The surface that the binder covered on the NAD(P)-binding domain-containing protein from Thermus scotoductus comprised a hydrophobic face of a β-sheet, an arginine-rich helix beside it, and an exposed strand at the sheet's edge. The binder was an 89-residue miniprotein. All structures and outcomes described here reflect a computational model's assessment of the interface rather than laboratory measurement.

Target sequence: MLGLIGLGRMGLSMAKRWRARSLPVVGYDPDLEAQARARKEGIRVASSLADLAGQLTSPKTFWLMVPAGAVDSVLEGLAPYLSPEDLVVDGGNSFYRESQRRGEALAQKGVGFVDVGVSGFPG

Starting binder sequence: MSEEEEKAEEKIADGLLKALPLILIKAGALRLEEIDPEFLGGEFMKELRKLVKKMSEDAESLTYPVADVPGVFFEIRLYRVPKRRRKKR

Here is the predicted structure of the unmutated complex.
């Protein structure tokens, strides 16, 4: 079971694709309209970060599909639920120095941090 | 959004679907043998095994192209305890 935080356009698209491939996912987004849209598409959606964390088996994996500017706020909200061996993936195309800082902070708690970026131009 | 941008976005979303097993394996959260072979098909499983082997040779990052979107790459960077715990002397 994977936690997906951020159910905007790309996050929802990813959740639908993962679910279609039998990858168990629970989504979360603080925006109630985003939650409603995801549920309408058949995505399991948690009501809070606490609810999301409670639905995951340890070690937990949280995939963030939020704007880069929101990553710190999400990490702050997740902090009470992060345990050693948990993994946070930032898929929001963050600036590498911010990712270094976040990774170092999480590493002190035994939590892994990965960022995923897309670079280059089509064509 | 142009039709070309929509196609690229779809390919990026598909690539992110395939990147998840790589990320979990690189982070030690999943073993290759735990993956459902039906998840991505036999051809992808062969490619996944190759990429996993490459990742074990590259401790901090992996860059690979987005399928069918020339010039666009995924960059995956692992920040788990890499430099301070792994190689402090």
């Amino acid at each position: 079971m994977l936690g997906l935080i951020g159910l905007g356009r790309m996050g929802l698209s990813m959740a639908k694709r993962w679910r279609a491939r039998s990858l168990p996912v629970v989504g979360y987004d603080p925006d109630l309209e985003a939650q409603a849209r995801a549920r309408k598409e058949g995505i399991r959606v948690a009501s809070s970060l606490a609810d999301l964390a409670g639905q995951l088996t340890s070690p937990k994996t949280f995939w963030l599909m939020v704007p880069a500017g929101a990553v710190d706020s999400v990490l702050e909200g997740l902090a009470p639920y992060l345990s050693p061996e948990d993994l946070v993936v930032d898929g929001g195309n963050s600036f590498y120095r911010e990712s270094q800082r976040r990774g170092e902070a999480l590493a002190q708690k035994g939590v892994g941090f990965v960022d995923v970026g897309v670079s280059g131009f089509p064509g | 959004m142009s039709e070309e941008e929509e196609k690229a976005e779809e390919k990026i979303a598909d690539g992110l679907l395939k990147a998840l097993p790589l990320i979990l394996i690189k982070a030690g959260a999943l073993r290759l043998e735990e993956i459902d072979p039906e998840f991505l098909g036999g051809e992808f499983m062969k490619e996944l095994r190759k990429l996993v082997k490459k990742m074990s040779e590259d401790a901090e990052s992996l860059t690979y192209p987005v399928a069918d979107v020339p010039g666009v790459f995924f960059e995956i960077r692992l920040y788990r305890v890499p430099k301070r715990r792994r190689k402090k002397r």

In the starting complex, the binder's first helix placed Leu16, Leu17, Leu20 and Ile23 against a target patch that included Met14, Trp18, Trp63 and Val89. Its second strand paired with the target's edge strand, with backbone hydrogen bonds running from binder Phe73, Glu75, Arg77 and Tyr79 to target Ser119, Gly117, Asp115 and Phe113, respectively. Each candidate was made from, and compared with, the current lead, which was initially this design.

## Candidate 1: A13R/I76M/R84L

The A13R/I76M/R84L candidate ranked lower than the starting design and was set aside. Binder Ala13 had rested against target Arg17 and binder Ile76 against target Val116, while binder Arg84 had no consistent partner. The variant could not be placed reliably on the target. An arginine at position 13 may have crowded and repelled target Arg17, but its effect was not isolated.

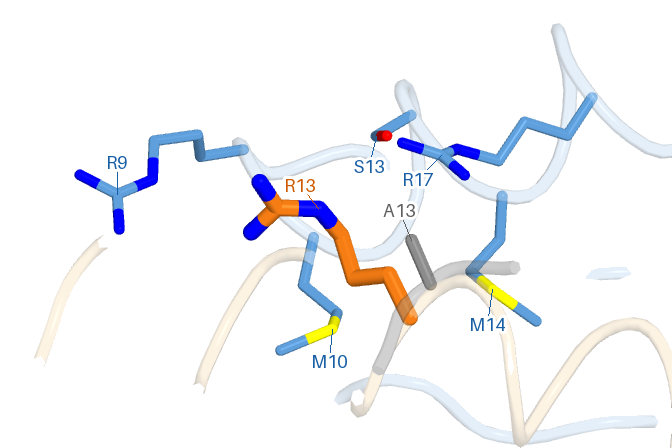
A13R is shown near target Ser13, Met14 and Arg17, with the old side chain in gray, the new one in orange and target residues in blue. Dashes in these pictures mark polar contacts in a single prediction; only those that persist from model to model count as bonds in the text.

## Candidate 2: R80F

R80F was computed to be favorable, and this candidate became the current lead. Arg80, on the binder's second strand, had only grazed target Gly112 and Phe113. The phenylalanine lay against target Ala107, Gly110 and Val111 and formed a backbone hydrogen bond with Phe113. An uncharged side chain probably suited this largely nonpolar corner better and helped the strand to settle.

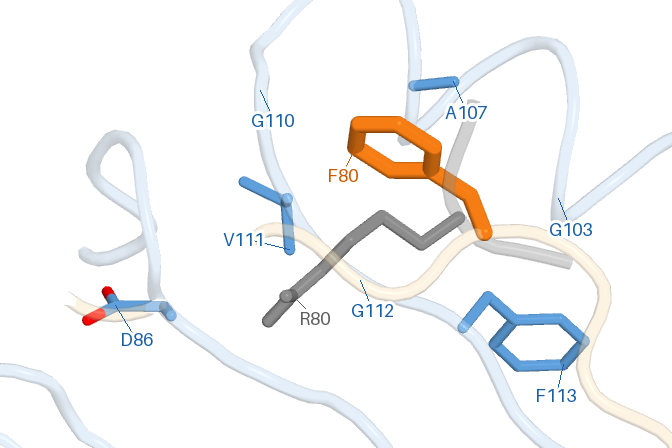
R80F is shown with target Ala107, Gly110, Val111 and Phe113.

## Candidate 3: G71S/F73Q/I76F

G71S/F73Q/I76F ranked far lower than the current lead. Binder Gly71 had lightly touched target Ser119 and Gly120, binder Phe73 had paired with the Ser119 backbone, and binder Ile76 had met target Val116. No dependable arrangement emerged for the variant. Changing the strand and its preceding loop together may have disturbed the pairing.

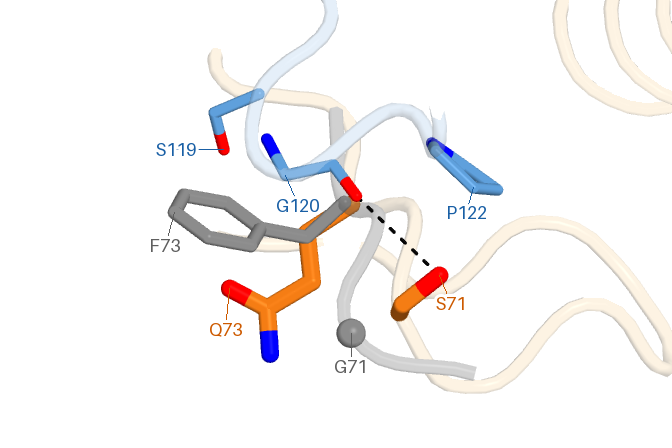
G71S/F73Q is shown beside target Ser119, Gly120 and Pro122.

## Candidate 4: L20K

The L20K candidate was predicted to bind far worse. Leu20, in the binder's first helix, had nestled among target Leu2, Trp18 and Trp63, whereas with lysine the binder's placement became uncertain. The likely cause was the cost of burying a charge among hydrophobic side chains.

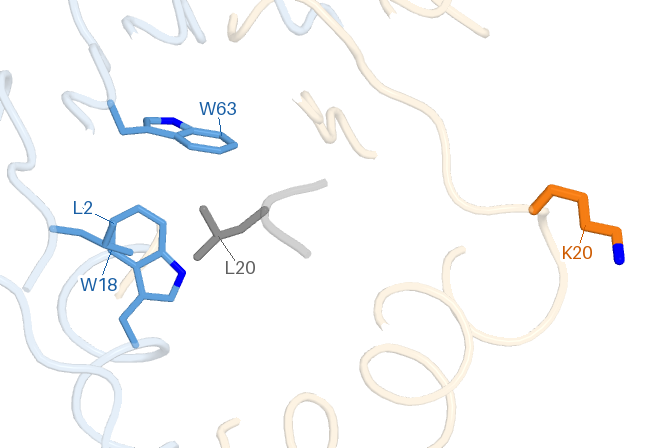
L20K is overlaid on the earlier design's pose, among target Leu2, Trp18 and Trp63.

## Candidate 5: I76L/F80L/P82M

Together, I76L/F80L/P82M were computed to be unfavorable. Binder Leu76 retained the contact with target Val116, but Leu80 gave up the packing and backbone bond of the phenylalanine and merely brushed target Gly112. Binder Met82 lost the proline's contacts with target Glu85 and Gly112, and binder Tyr79 lost its hydrogen bond to target Asp115. Loosening at this end of the strand was a plausible explanation.

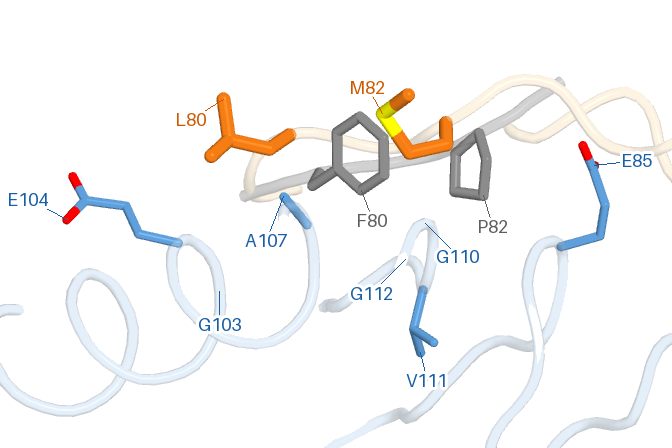
F80L/P82M is shown with target Glu85, Ala107, Val111 and Gly112.

## Candidate 6: A29L/F39K/F74I

A29L/F39K/F74I ranked higher, and all three substitutions joined R80F in the current lead. In the binder's loops, Leu29 gained slight contact with target Pro59, Thr61 and Leu87, and Lys39 met target Ser22 where phenylalanine had skimmed Arg21. On the strand, Ile74 touched target Val118 more lightly than its predecessor had. Elsewhere, binder Ala19 reached target Val116, and binder Leu40 engaged target Arg21 and Leu23. These scattered changes did not single out any one substitution.

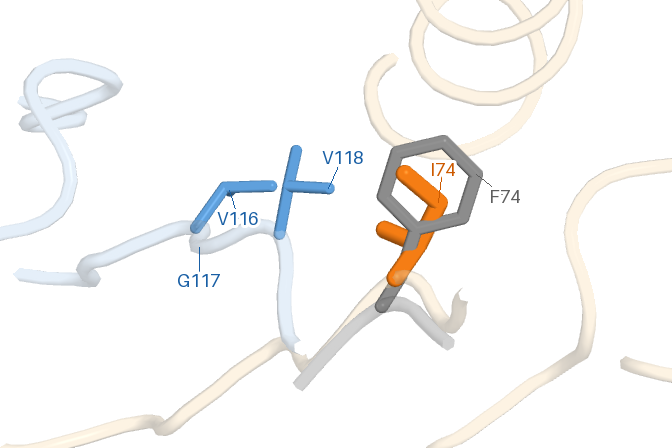
F74I is shown alongside target Val116, Gly117 and Val118.

## Candidate 7: E10L/A19R

E10L/A19R was computed to be strongly unfavorable. Binder Leu10 lost the glutamate's hydrogen bond with target Arg17. Binder Ala19 had fitted against target Trp63 and Val116, but the arginine lay instead by target Pro59, Thr61 and Leu87, hydrogen bonding to Thr61 and nearby backbone. Binder Ala13, Leu20 and Ile23 all lost contacts, suggesting that the long side chain had displaced the helix.

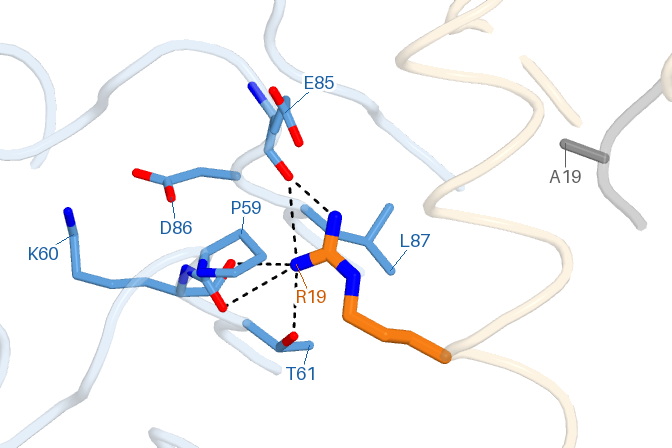
A19R is shown near target Pro59, Thr61, Glu85 and Leu87, with the old binder overlaid on the new pose.

## Candidate 8: E9K/L78F/F80N

E9K/L78F/F80N ranked about level with the current lead, which was retained. Binder Lys9 lost the salt bridge to target Arg9 and most of the contact with Met10. Binder Phe78 still met target Val114, while Asn80 kept only target Ala107. A new contact between binder Ala8 and target Phe121 appeared, but it did not clearly explain why the losses cost so little.

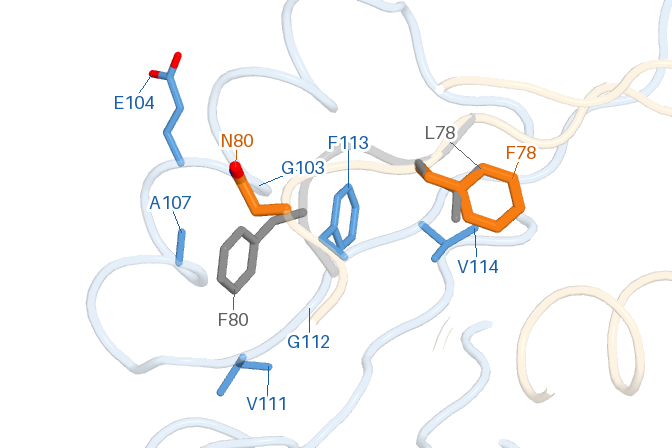
L78F/F80N is shown with target Ala107, Phe113 and Val114.

## Candidate 9: A19L/Y79Q/R84L

With A19L/Y79Q/R84L, predicted binding was far worse. Binder Leu19 lost the alanine's contacts with target Trp63 and Val116. Binder Gln79 preserved the backbone bond to target Phe113 but no longer reached Gln100 or Asp115, and binder Leu84 forfeited a salt bridge to target Glu85. Excess bulk at position 19 was again a possible cause, although the other losses may have contributed.

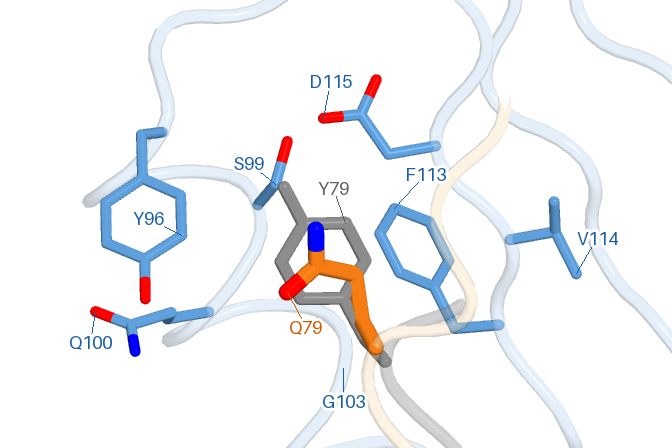
Y79Q is shown among target Ser99, Gln100, Phe113 and Asp115.

## Candidate 10: F73S/F80N

The F73S/F80N pair ranked lower. Binder Ser73 maintained the backbone bond to target Ser119. Binder Asn80 touched target Ala107 and bonded to the Gly103 backbone, but lacked the pairing with Phe113. Binder Ala19, Arg77 and Leu78 also lost contacts. Since F80N had been tolerated in candidate 8, suspicion fell on the serine, which generally supports a β-strand less well than an aromatic residue.

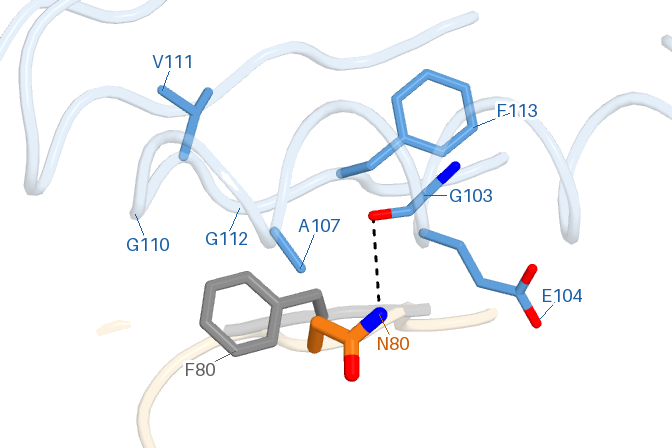
F80N is shown near target Gly103, Ala107 and Phe113.

## Candidate 11: P21Y/L24H

The P21Y/L24H candidate was predicted to bind far better and became the current lead. Binder Leu24 had only skimmed target Thr61 and Leu87, whereas histidine packed against Thr61 and hydrogen bonded to it. Binder position 21 had no persistent target contact before or after, but removing a proline may have regularized the first helix. In keeping with a shift along that helix, binder Glu9 and Ala13 gained contacts while Leu17 and Ile23 lost some. Neither substitution was tested alone.

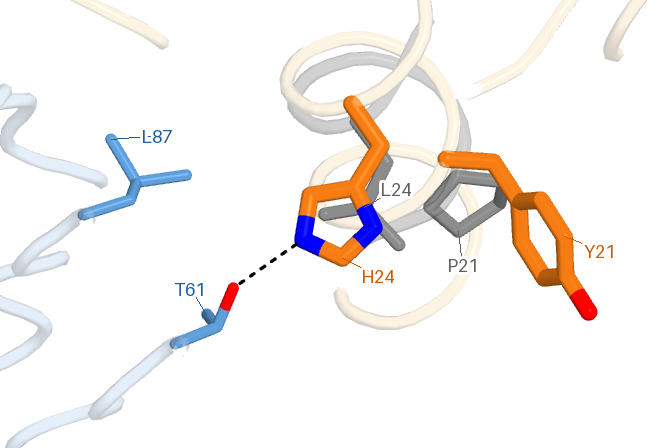
P21Y/L24H is shown with target Thr61 and Leu87.

## Candidate 12: F80N/P82K/R84K

F80N/P82K/R84K was computed to be roughly neutral and was not adopted. Binder Asn80 retained target Ala107 and the backbone bond to Phe113, and added a hydrogen bond to the Val111 backbone. Neither lysine engaged the target, so the former contacts of binder Pro82 and Arg84 around target Glu85 appeared dispensable.

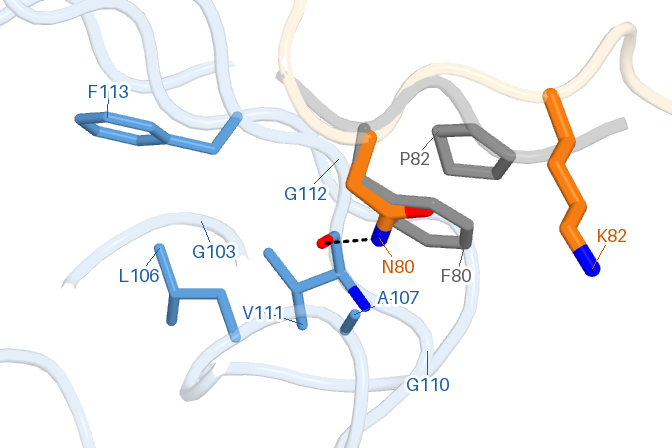
F80N/P82K is shown beside target Ala107, Val111, Gly112 and Phe113.

## Candidate 13: L16Q/L78F/F80N

L16Q/L78F/F80N left the ranking essentially unchanged, and the current lead stood. Like the leucine before it, binder Gln16 lay against target Met14, Trp63 and Val118. Binder Phe78 stayed on target Val114, and Asn80 again bonded to target Val111 and Phe113. The uncharged glutamine apparently filled the space adequately, despite some lost contacts elsewhere on the helix.

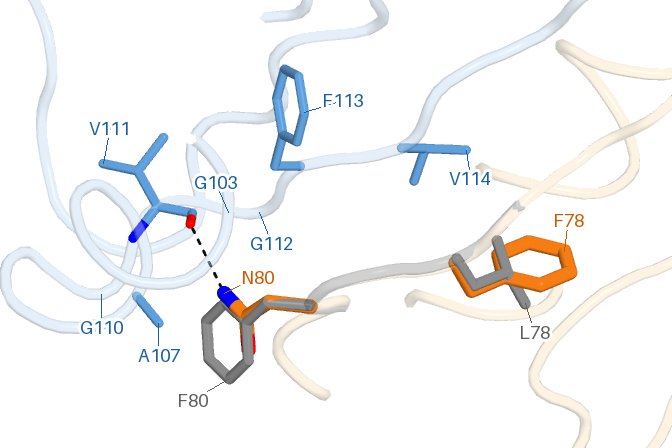
L78F/F80N is shown with target Ala107, Val111, Phe113 and Val114.

## Candidate 14: L17V

The single substitution L17V was computed to be unfavorable. The valine still contacted target Trp18 and Arg21 and also reached target Arg17. Although other contacts formed nearby, binder Ala13 lost its hydrogen bond to target Trp18, and binder Leu20 lost touch with target Leu2. Valine, being shorter, β-branched and less suited to helices, may have altered how the helix was seated.

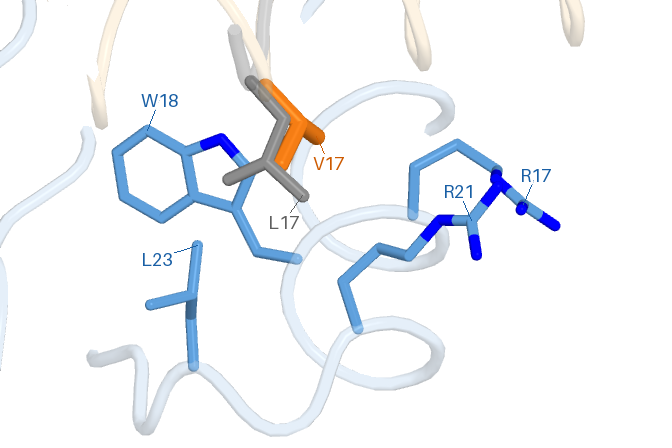
L17V is shown among target Arg17, Trp18, Arg21 and Leu23.

## Candidate 15: F73W/E75Q/Y79W

F73W/E75Q/Y79W was predicted to bind about as well as the current lead and did not replace it. All three binder positions kept their backbone bonds to the target's edge strand. Binder Trp79 reproduced the tyrosine's contacts, including a hydrogen bond to target Asp115, and extended to target Tyr96. The larger rings thus seemed to fit without net benefit.

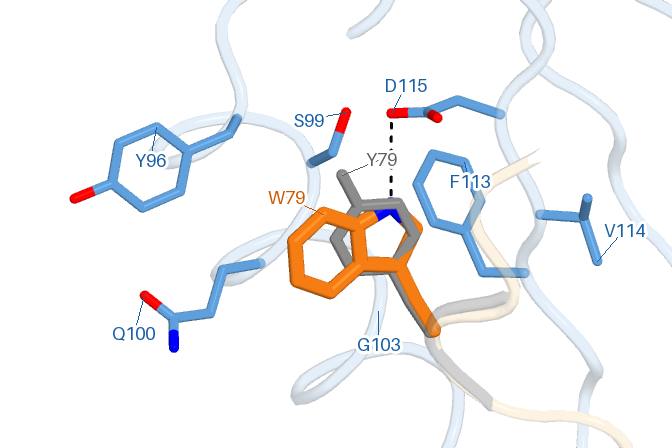
Y79W is shown with target Tyr96, Ser99, Gln100 and Asp115.

## Candidate 16: E9L/I23P/L40P

E9L/I23P/L40P ranked about the same and was not carried forward. Binder Leu9 lost the polar links to target Arg9 and Ser13 but lay against Met10, Ser13 and Phe121. Binder Pro23 kept target Leu87 and Val114 while losing Val89, and binder Pro40 lost the backbone bond to target Arg21. The contacts did not explain why a helical proline was tolerated here.

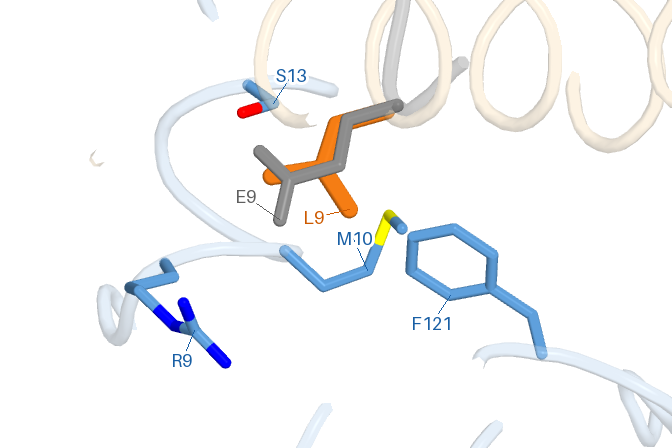
E9L is shown near target Arg9, Met10, Ser13 and Phe121.

## Candidate 17: E75I

E75I made no appreciable difference to predicted binding, and the glutamate was kept. Both residues paired with target Gly117 through the binder's backbone, an interaction that presumably depended little on the side chain's charge.

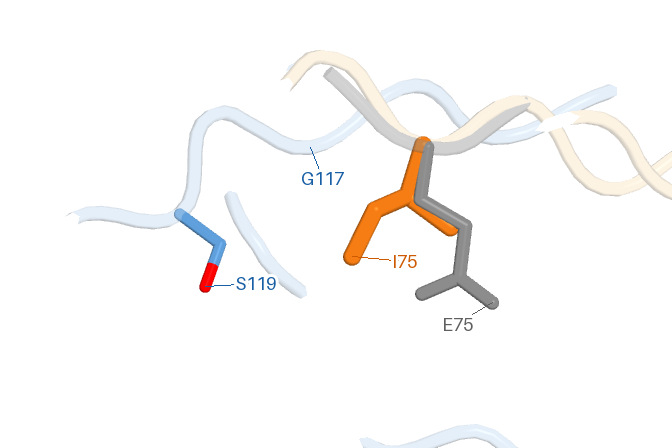
E75I is shown beside target Gly117 and Ser119.

## Candidate 18: D14I/H24L/Y79L

D14I/H24L/Y79L ranked on a par with the current lead, which remained in place. Binder Ile14 touched target Arg21 but lost the aspartate's salt bridges to Arg17 and Arg21. Binder Leu24 and Leu79 lost hydrogen bonds to target Thr61 and Asp115, respectively, although Leu79 retained its backbone pairing and much of its packing. Tolerance of the return to Leu24 hinted that P21Y had mattered more in candidate 11, though the accompanying substitutions left this uncertain.

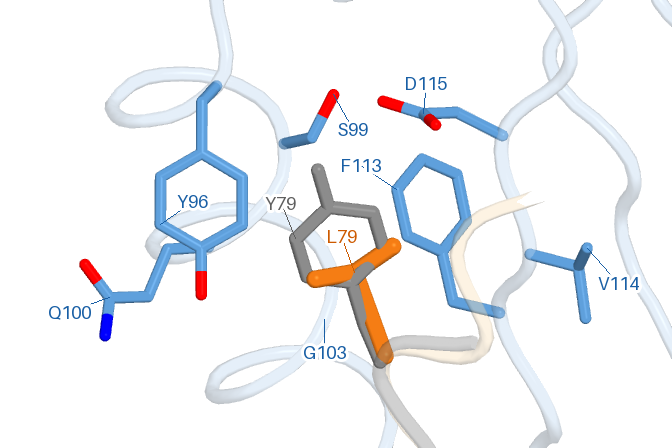
Y79L is shown with target Ser99, Phe113, Val114 and Asp115.

## Candidate 19: E5R/A19G

E5R/A19G was computed to be about neutral and was not kept. Binder Glu5 had grazed target Arg9, and the arginine brought a like charge near it while gaining contact with target Phe121 and a hydrogen bond to the Pro122 backbone. These effects may have offset each other. Binder Gly19 lost touch with target Val116, suggesting that a gap here was more acceptable than added bulk.

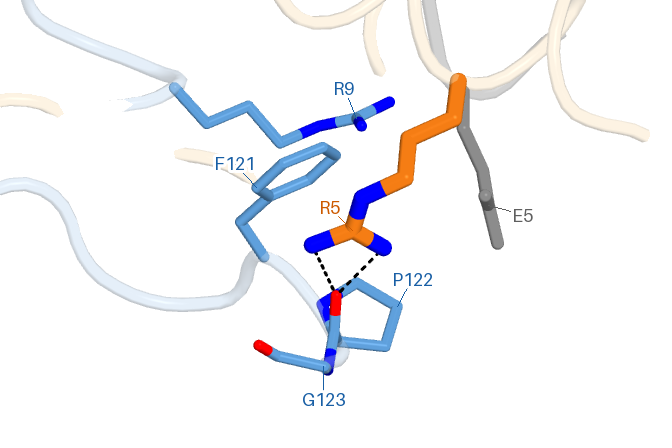
E5R is shown near target Arg9, Phe121 and Pro122.

## The resulting design and the target's preferences

The best design overall was candidate 11, which carried P21Y/L24H/A29L/F39K/F74I/R80F. It ranked far higher than the starting design, and its interface was predicted with confidence.

Final binder sequence: MSEEEEKAEEKIADGLLKALYLIHIKAGLLRLEEIDPEKLGGEFMKELRKLVKKMSEDAESLTYPVADVPGVFIEIRLYFVPKRRRKKR

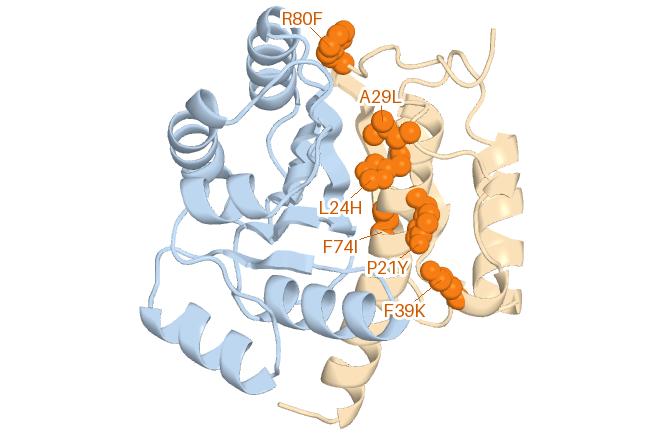
The whole final complex is shown with the target in pale blue, the binder in pale orange and the side chains that differ from the start as orange spheres.

The predictions favored a binder helix with a hydrophobic face over target Leu2, Met14, Trp18 and Trp63. Single substitutions supported leucine at binder positions 17 and 20, while position 16 accepted glutamine. Position 19 appeared to need a small residue such as alanine or glycine. Tyr21 with His24 gave a large predicted gain, although the histidine's hydrogen bond seemed dispensable, as did the salt bridges from binder Glu9 and Asp14. Binder Leu29, Lys39 and Ile74 were favored as a group.

The other main element was a binder strand paired with target Phe113 through Ser119. Its backbone bonds allowed some latitude in side chains: phenylalanine or tryptophan at binder position 73, glutamate, glutamine or isoleucine at 75, leucine or phenylalanine at 78, and an aromatic residue or leucine at 79. At position 80, phenylalanine was preferred to arginine, and asparagine was usually tolerated.

The predictions argued most directly against lysine at binder position 20 and valine at 17. With less certainty, because these substitutions came only in combinations, they also favored avoiding bulk at 19, serine or glutamine at 73, leucine at 80, and replacements for Ile76.